A histidine on an exposed loop marks the middle of this site, with helices to one side and short strands to the other. The target is a DUF2492 family protein from Candidatus Schmidhempelia bombi, possibly a single domain of it, and the binder is an antibody Fv.

Target: MSHELCLFLIFKYLTKRYKMTSIHGHEVIAMIQENHYQNDKELLEHMNQKFGEHAKFHTCSQSNLSAYELICFLQRRGKVVTTENNVLAINPQRICSH

Starting Fv: VH: QVQLKESGPGLVAPSQSLSITCTVSGFSLTSFAVNWVRQPPGKGLEWLGMINFIGTTSYNSALKSRLSISKDNSKSQVFLKMNSLHTDDTARYYCARLTYGPSSYWGQGTTLTVSS VL: DIQMTQSPASLSASVGETVTITCRASGNIEGLVAWYQQKQGKSPQLLVYYNRFLADGVPSRFSGSGSGTQYSLKINSLQPEDFGSYYCQHYYGRPPTFGGGTKLEIK

The two are predicted to dock like this:
Amino acid sequence: MSHELCLFLIFKYLTKRYKMTSIHGHEVIAMIQENHYQNDKELLEHMNQKFGEHAKFHTCSQSNLSAYELICFLQRRGKVVTTENNVLAINPQRICSH
Amino acid sequence: QVQLKESGPGLVAPSQSLSITCTVSGFSLTSFAVNWVRQPPGKGLEWLGMINFIGTTSYNSALKSRLSISKDNSKSQVFLKMNSLHTDDTARYYCARLTYGPSSYWGQGTTLTVSS
Amino acid sequence: DIQMTQSPASLSASVGETVTITCRASGNIEGLVAWYQQKQGKSPQLLVYYNRFLADGVPSRFSGSGSGTQYSLKINSLQPEDFGSYYCQHYYGRPPTFGGGTKLEIK
């Protein structure tokens, strides 16, 4: 009983901390506005450096995304495009004015 | 507060090499790219190259064979080197954090004169 | 590489007039253009980013427009502090080239 309760409480604490570290996709859009990324691998490396390899991301409609899944979502929604030289850019027709 | 400041030799003879240092403050070189831009007297802006947050470089195609950009993240310094100088390389040299958002940050620039 | 052809190279206008400076890109840049102002003896300052958004602190008399390969900076009701040089820059890819510049002289 007390052993299982102790493990349960530790698990609950760790789960809460992971949920508190979810990063909104707007932060990644800001990164692309502020830097040049030659491809999505370069952006992934920077996201891993900034937020950690196991970070989770969310948007208004999605949760619990990996860094790669967030990038794919932003590309699918037309918010992130690859230029003719494979540089990542924000699609200006899809940018919210804040 | 974001600041960039260029420091260079001022005067260099033709065929020699240029070395300019950009010292930054208010941001980390692991978070933002730094760009180099020059401006000959009375002329326009010319993008020279950049170094990004992980050390990847990109160069102006016409000058690529003569340019080298490097950095020291711990000293907050970015270095521009240019070989085989010609009098046409006389210009004001800027380092800048060119954001594609609502702000950009430029150093004051440093003048290089290449005298024959 | 994408080239930016800026025109006119120089322009004279009176205070209160409206002027337009243009840039033509050698390929479609999908609105990924910035405009800079450079006053005599000073570093360039961002005016417009993503074609149509004003940088922080820029007065509303400045506006960017255009699409595809043709882009313009418009300055309504010129003020004495507006004289200087103006540059476009694309950032649709590498290298992010500048236009040749426009020197604006106010009579």

Every structure and outcome here comes from computation, with nothing measured at the bench. Numbering runs sequentially along each chain, and residues without a heavy-chain or light-chain label belong to the target.

That histidine is H36. At the outset, the heavy chain meets it, the neighbouring N35 and the helical residues E34, E42 and H46, while the light chain reaches Q38 and T83. Each candidate is built on the template, the best design so far, and compared with it.

The first candidate, heavy-chain Y100R with light-chain R94T, is thought to leave the Fv less able to bind. In the template, the CDR-H3 tyrosine lies against H36 and pairs its backbone with Q33, while the CDR-L3 arginine hydrogen-bonds to the H36 backbone and touches Q38. The candidate has no reliable pose, so losing this hold on the loop is only a plausible explanation.

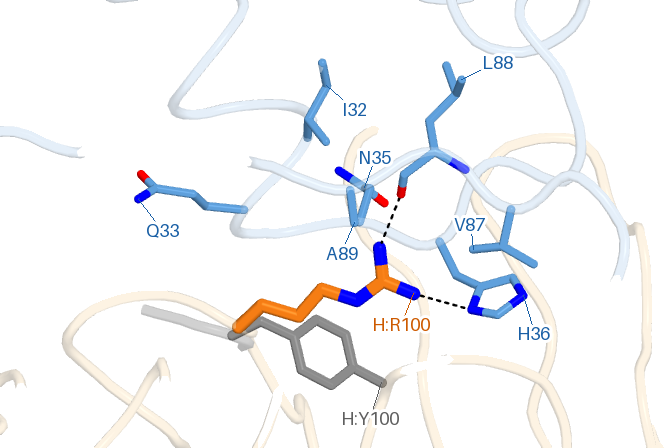
Heavy-chain Y100R near Q33, N35 and H36, with the old side chain gray, the new one orange and target residues blue. Dashes in these pictures mark polar contacts in a single prediction; the text counts only contacts that most of the models share.

Light-chain Y50F modifies CDR-L2, and predicted affinity holds about steady. The tyrosine only grazes Q33 and I90, whereas the phenylalanine settles against N91 and P92. The hydroxyl seems dispensable, but removing it brings no clear gain, so the tyrosine stays.

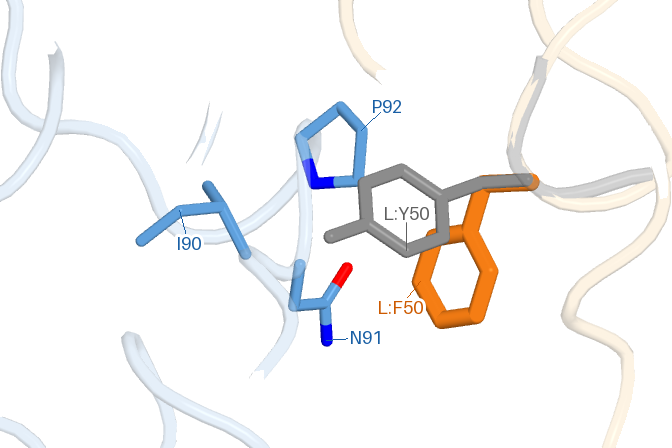
Light-chain Y50F beside I90, N91 and P92, with the old binder laid onto the new pose.

In simulations, heavy-chain S104A binds far more favorably than the template, and replaces it. Neither side chain at this CDR-H3 position keeps contact with the target. Instead, light-chain L32 gains V87 and light-chain F53 gains Q93. The effect is presumably indirect, perhaps through the way the loop seats the two domains.

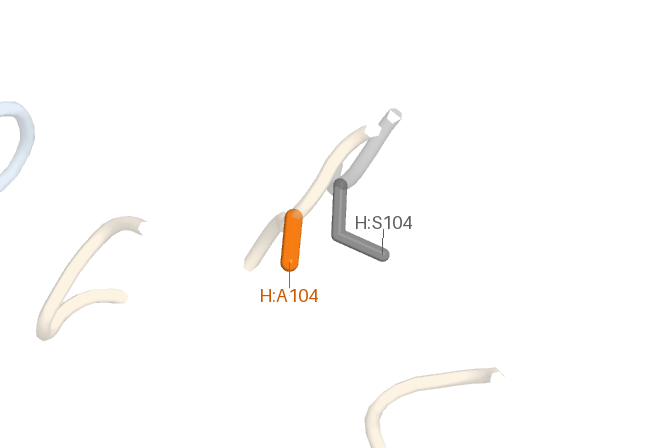
Heavy-chain S104A, with no target residue close enough to draw.

Heavy-chain T99I is expected to leave the Fv far less able to bind. Isoleucine rests on E34 as threonine does, but the pose shifts. Light-chain R94 gains contact with H36, while the newly acquired contacts with V87 and Q93 disappear. A larger, greasier side chain may be hard to accommodate beside this glutamate.

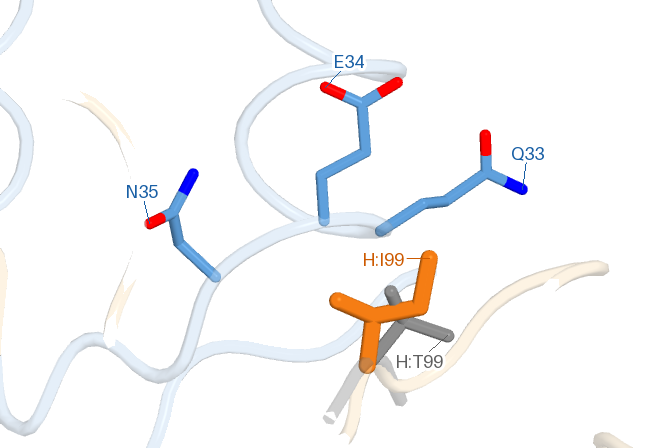
Heavy-chain T99I beside Q33, E34 and N35.

With heavy-chain A33I and light-chain Y49F, predicted affinity rises, and both swaps enter the template. The CDR-H1 isoleucine keeps alanine's backbone hydrogen bond to N35 and adds side-chain packing there, as heavy-chain F53 trades N35 for E45. In the framework, phenylalanine lies against P92, which the tyrosine hardly reaches. Either improved fit could account for the gain.

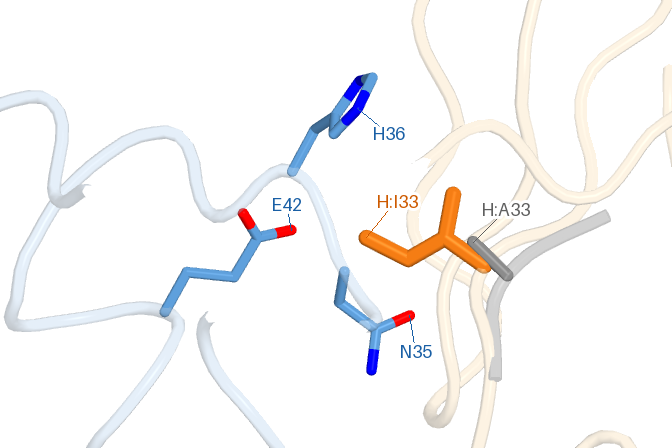
Heavy-chain A33I near N35, H36 and E42.

The heavy-chain F53M model binds far less favorably than the template. This CDR-H2 phenylalanine spans Y37, E42, E45 and H46, with a backbone hydrogen bond to Q49. Methionine retains only Y37 and H46, and light-chain F49 slips off P92. A flexible chain apparently cannot replace a broad ring against this helix.

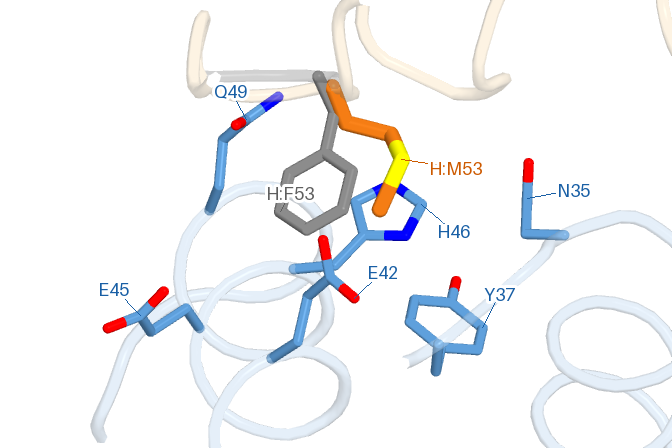
Heavy-chain F53M among Y37, E42, E45, H46 and Q49.

Next door, heavy-chain I54L is thought to leave the Fv about as able to bind. Leucine keeps isoleucine's contact with Q49 and adds E45, but heavy-chain F53 gives up E45. That looks like an even exchange, and the template is unchanged.

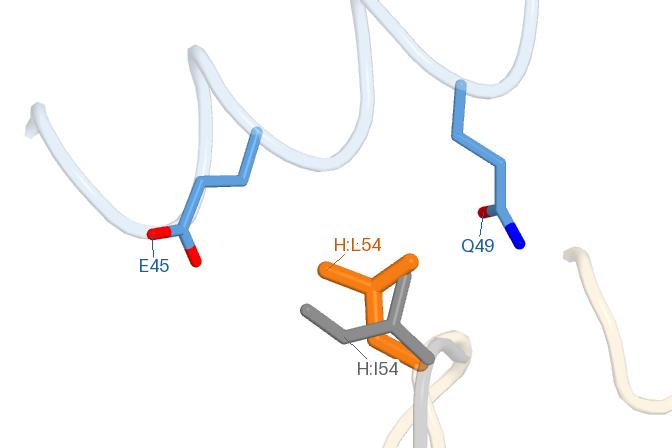
Heavy-chain I54L beside E45 and Q49.

Heavy-chain P102W arrives with light-chain R52Q, and predicted affinity falls steeply. The CDR-H3 proline just brushes Q33, and tryptophan finds no lasting partner. In CDR-L2, glutamine loses arginine's hydrogen bond to Q93. The backbone pairing of heavy-chain G101 with Q33 also goes, as does light-chain F49 on P92. A reshaped loop or the shorter side chain could be responsible.

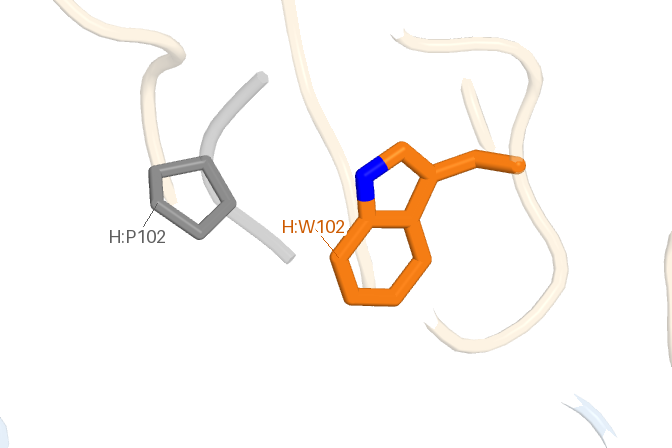
Heavy-chain P102W, with the old binder laid onto the new pose and no target residue close enough to draw.

In simulations, heavy-chain F32Y with light-chain G93K binds far less favorably. The CDR-H1 tyrosine preserves phenylalanine's packing on E34 and adds a hydrogen bond to it. In CDR-L3, glycine skims N85 and V87, and lysine only N85. These contacts do not explain so large a drop.

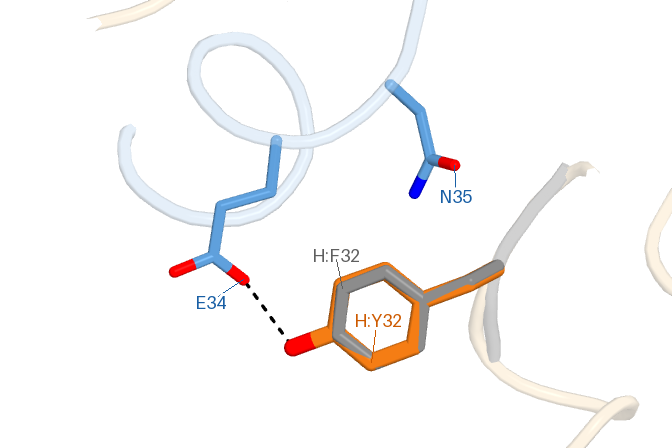
Heavy-chain F32Y beside E34 and N35.

Heavy-chain T99G is expected to leave the Fv better able to bind, and is carried forward. Glycine gives up threonine's contact with E34, and heavy-chain F53 loses E45. However, heavy-chain I33 now reaches H36, heavy-chain Y100 meets N35, and light-chain R94 hydrogen-bonds to the H36 side chain. Taken with the isoleucine result, this suggests that less bulk here lets neighbours close around the target loop.

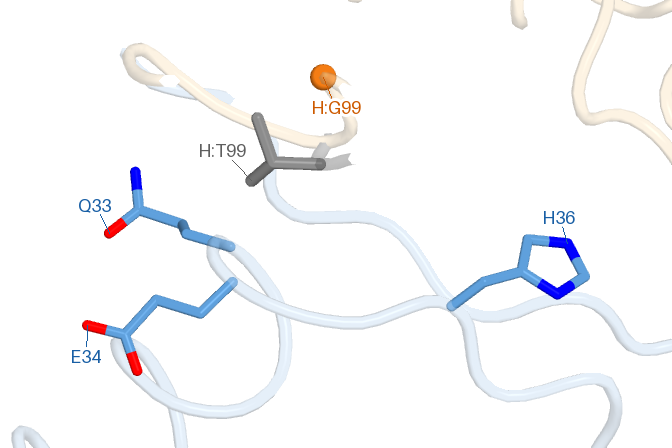
Heavy-chain T99G near Q33, E34 and H36.

Heavy-chain S31K and F53L go in together, and predicted affinity drops sharply. In the template, the serine's backbone bonds to N35 and the phenylalanine covers Y37, E42 and H46. The candidate's pose is too uncertain to read. Losing the ring would fit the methionine result, but the lysine may also contribute.

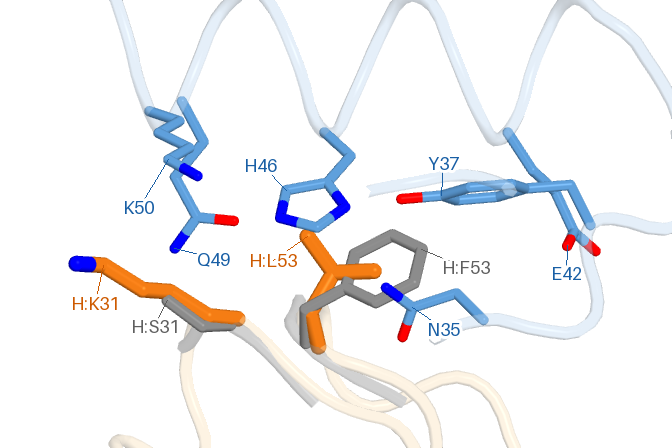
Heavy-chain S31K and F53L, with N35, Y37, E42, H46, Q49 and K50.

The model carrying light-chain E30H and R52Q binds far less favorably than the template. The CDR-L1 glutamate lies against T83 and E84 and hydrogen-bonds to the E84 backbone, despite the like charges. Histidine keeps only T83, and glutamine again loses Q93. Light-chain L32 also leaves T83 and V87, and light-chain Y50 leaves I90, suggesting a general loosening that cannot be pinned on either swap.

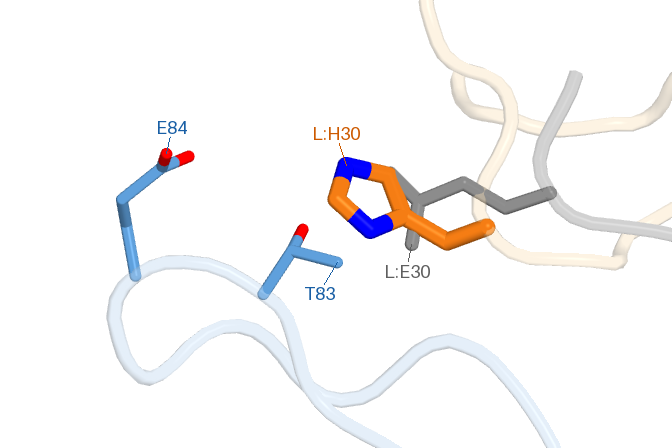
Light-chain E30H beside T83 and E84.

Light-chain E30Y alone is thought to leave the Fv far less able to bind. Tyrosine likewise keeps T83 but loses E84, and light-chain L32 again leaves T83 and V87. New heavy-chain contacts with I32, H36 and E45 do not compensate. The glutamate's hydrogen bond may be what positions CDR-L1 over the strands.

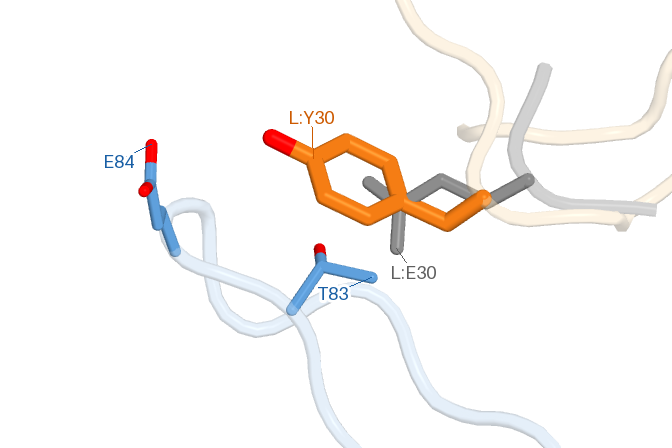
Light-chain E30Y beside T83 and E84.

With light-chain L32F and R52P, predicted affinity falls a long way. Phenylalanine adds A89 to leucine's contacts with T83 and V87, while proline forfeits the hydrogen bond to Q93. Light-chain Y92 trades its bond to N85 for one to the E84 backbone, which light-chain E30 releases, and light-chain Y50 loses I90. The larger ring may crowd its neighbours, or proline may distort CDR-L2.

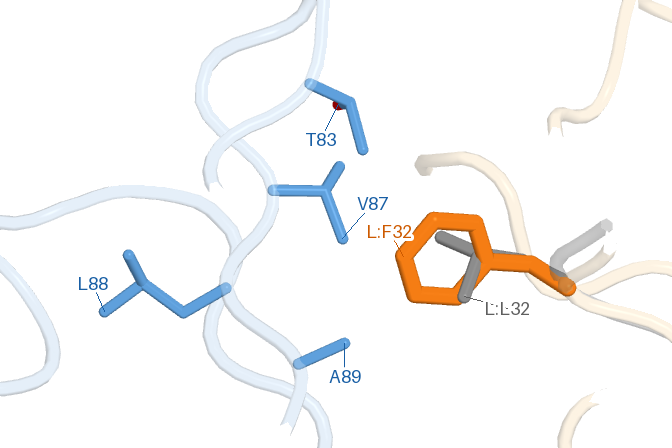
Light-chain L32F near T83, V87, L88 and A89.

In simulations, light-chain G93S binds about as favorably as the template and is not kept. Glycine sits at the fringe of H36 and N85, and serine at the fringe of N85 alone. There seems to be room for a small side chain, but little for it to do.

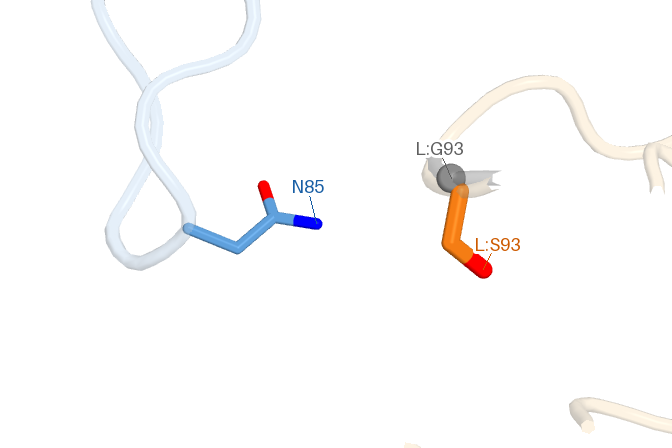
Light-chain G93S beside N85.

Light-chain Y92R is expected to leave the Fv far less able to bind. Arginine keeps tyrosine's packing on T83 and N85 and its backbone bond to N85, adding a salt bridge with E84 and further hydrogen bonding to N85. Meanwhile, heavy-chain I33 loses H36, and light-chain R94 loses its bond to that side chain. An exposed salt bridge may be poor payment for a looser hold on the histidine.

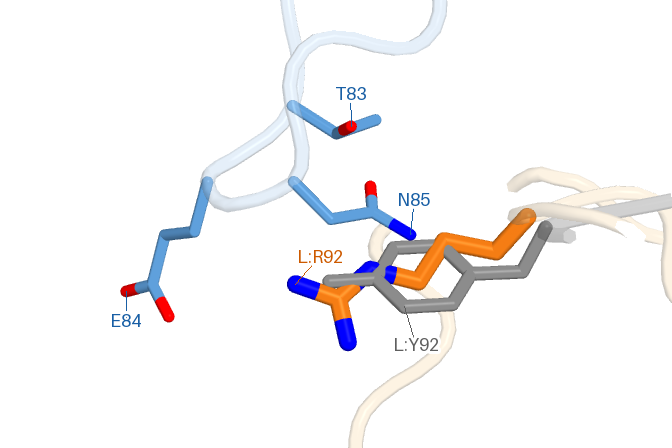
Light-chain Y92R among T83, E84 and N85.

Light-chain E30R reverses a charge, and predicted affinity falls steeply. Arginine forms a salt bridge with E84 but loses glutamate's packing and its bond to the E84 backbone. Light-chain Y92 gains a hydrogen bond to E84, yet light-chain L32 leaves T83, light-chain Y50 leaves I90 and heavy-chain I33 leaves H36. Every replacement tried here loses that backbone bond, which seems to outweigh charge complementarity.

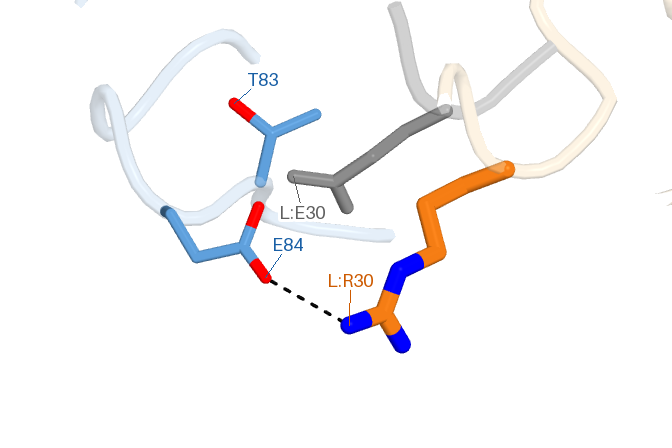
Light-chain E30R beside T83 and E84.

The best design overall carries heavy-chain A33I, T99G and S104A with light-chain Y49F. It is predicted to bind far better than the starting Fv, with a confidently modelled interface.

Final Fv: VH: QVQLKESGPGLVAPSQSLSITCTVSGFSLTSFIVNWVRQPPGKGLEWLGMINFIGTTSYNSALKSRLSISKDNSKSQVFLKMNSLHTDDTARYYCARLGYGPSAYWGQGTTLTVSS VL: DIQMTQSPASLSASVGETVTITCRASGNIEGLVAWYQQKQGKSPQLLVFYNRFLADGVPSRFSGSGSGTQYSLKINSLQPEDFGSYYCQHYYGRPPTFGGGTKLEIK

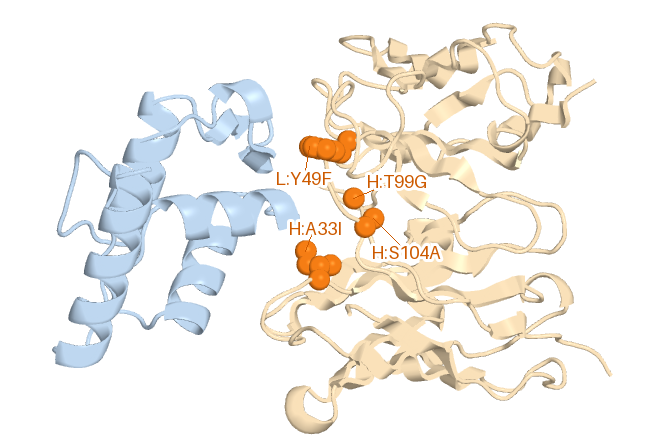
The final complex, with the target pale blue, the binder pale orange and the changed side chains as orange spheres.

The predictions favor a binder that closes around N35 and H36, using heavy-chain I33 and Y100 and light-chain Y91 for packing, and light-chain R94 for hydrogen bonds and a salt bridge to E42. They favor small residues at heavy-chain 99 and 104, and an aromatic ring at heavy-chain 53 against Y37, E42 and H46. On the other flank, the preferred design keeps light-chain E30 on the E84 backbone, light-chain L32 and Y92 on T83, light-chain aromatic rings around P92, and light-chain R52 on Q93, though that arginine is never changed alone. The models argue against added bulk at heavy-chain 99, giving up the ring at heavy-chain 53, and aiming arginines at E84 at the expense of the surrounding fit.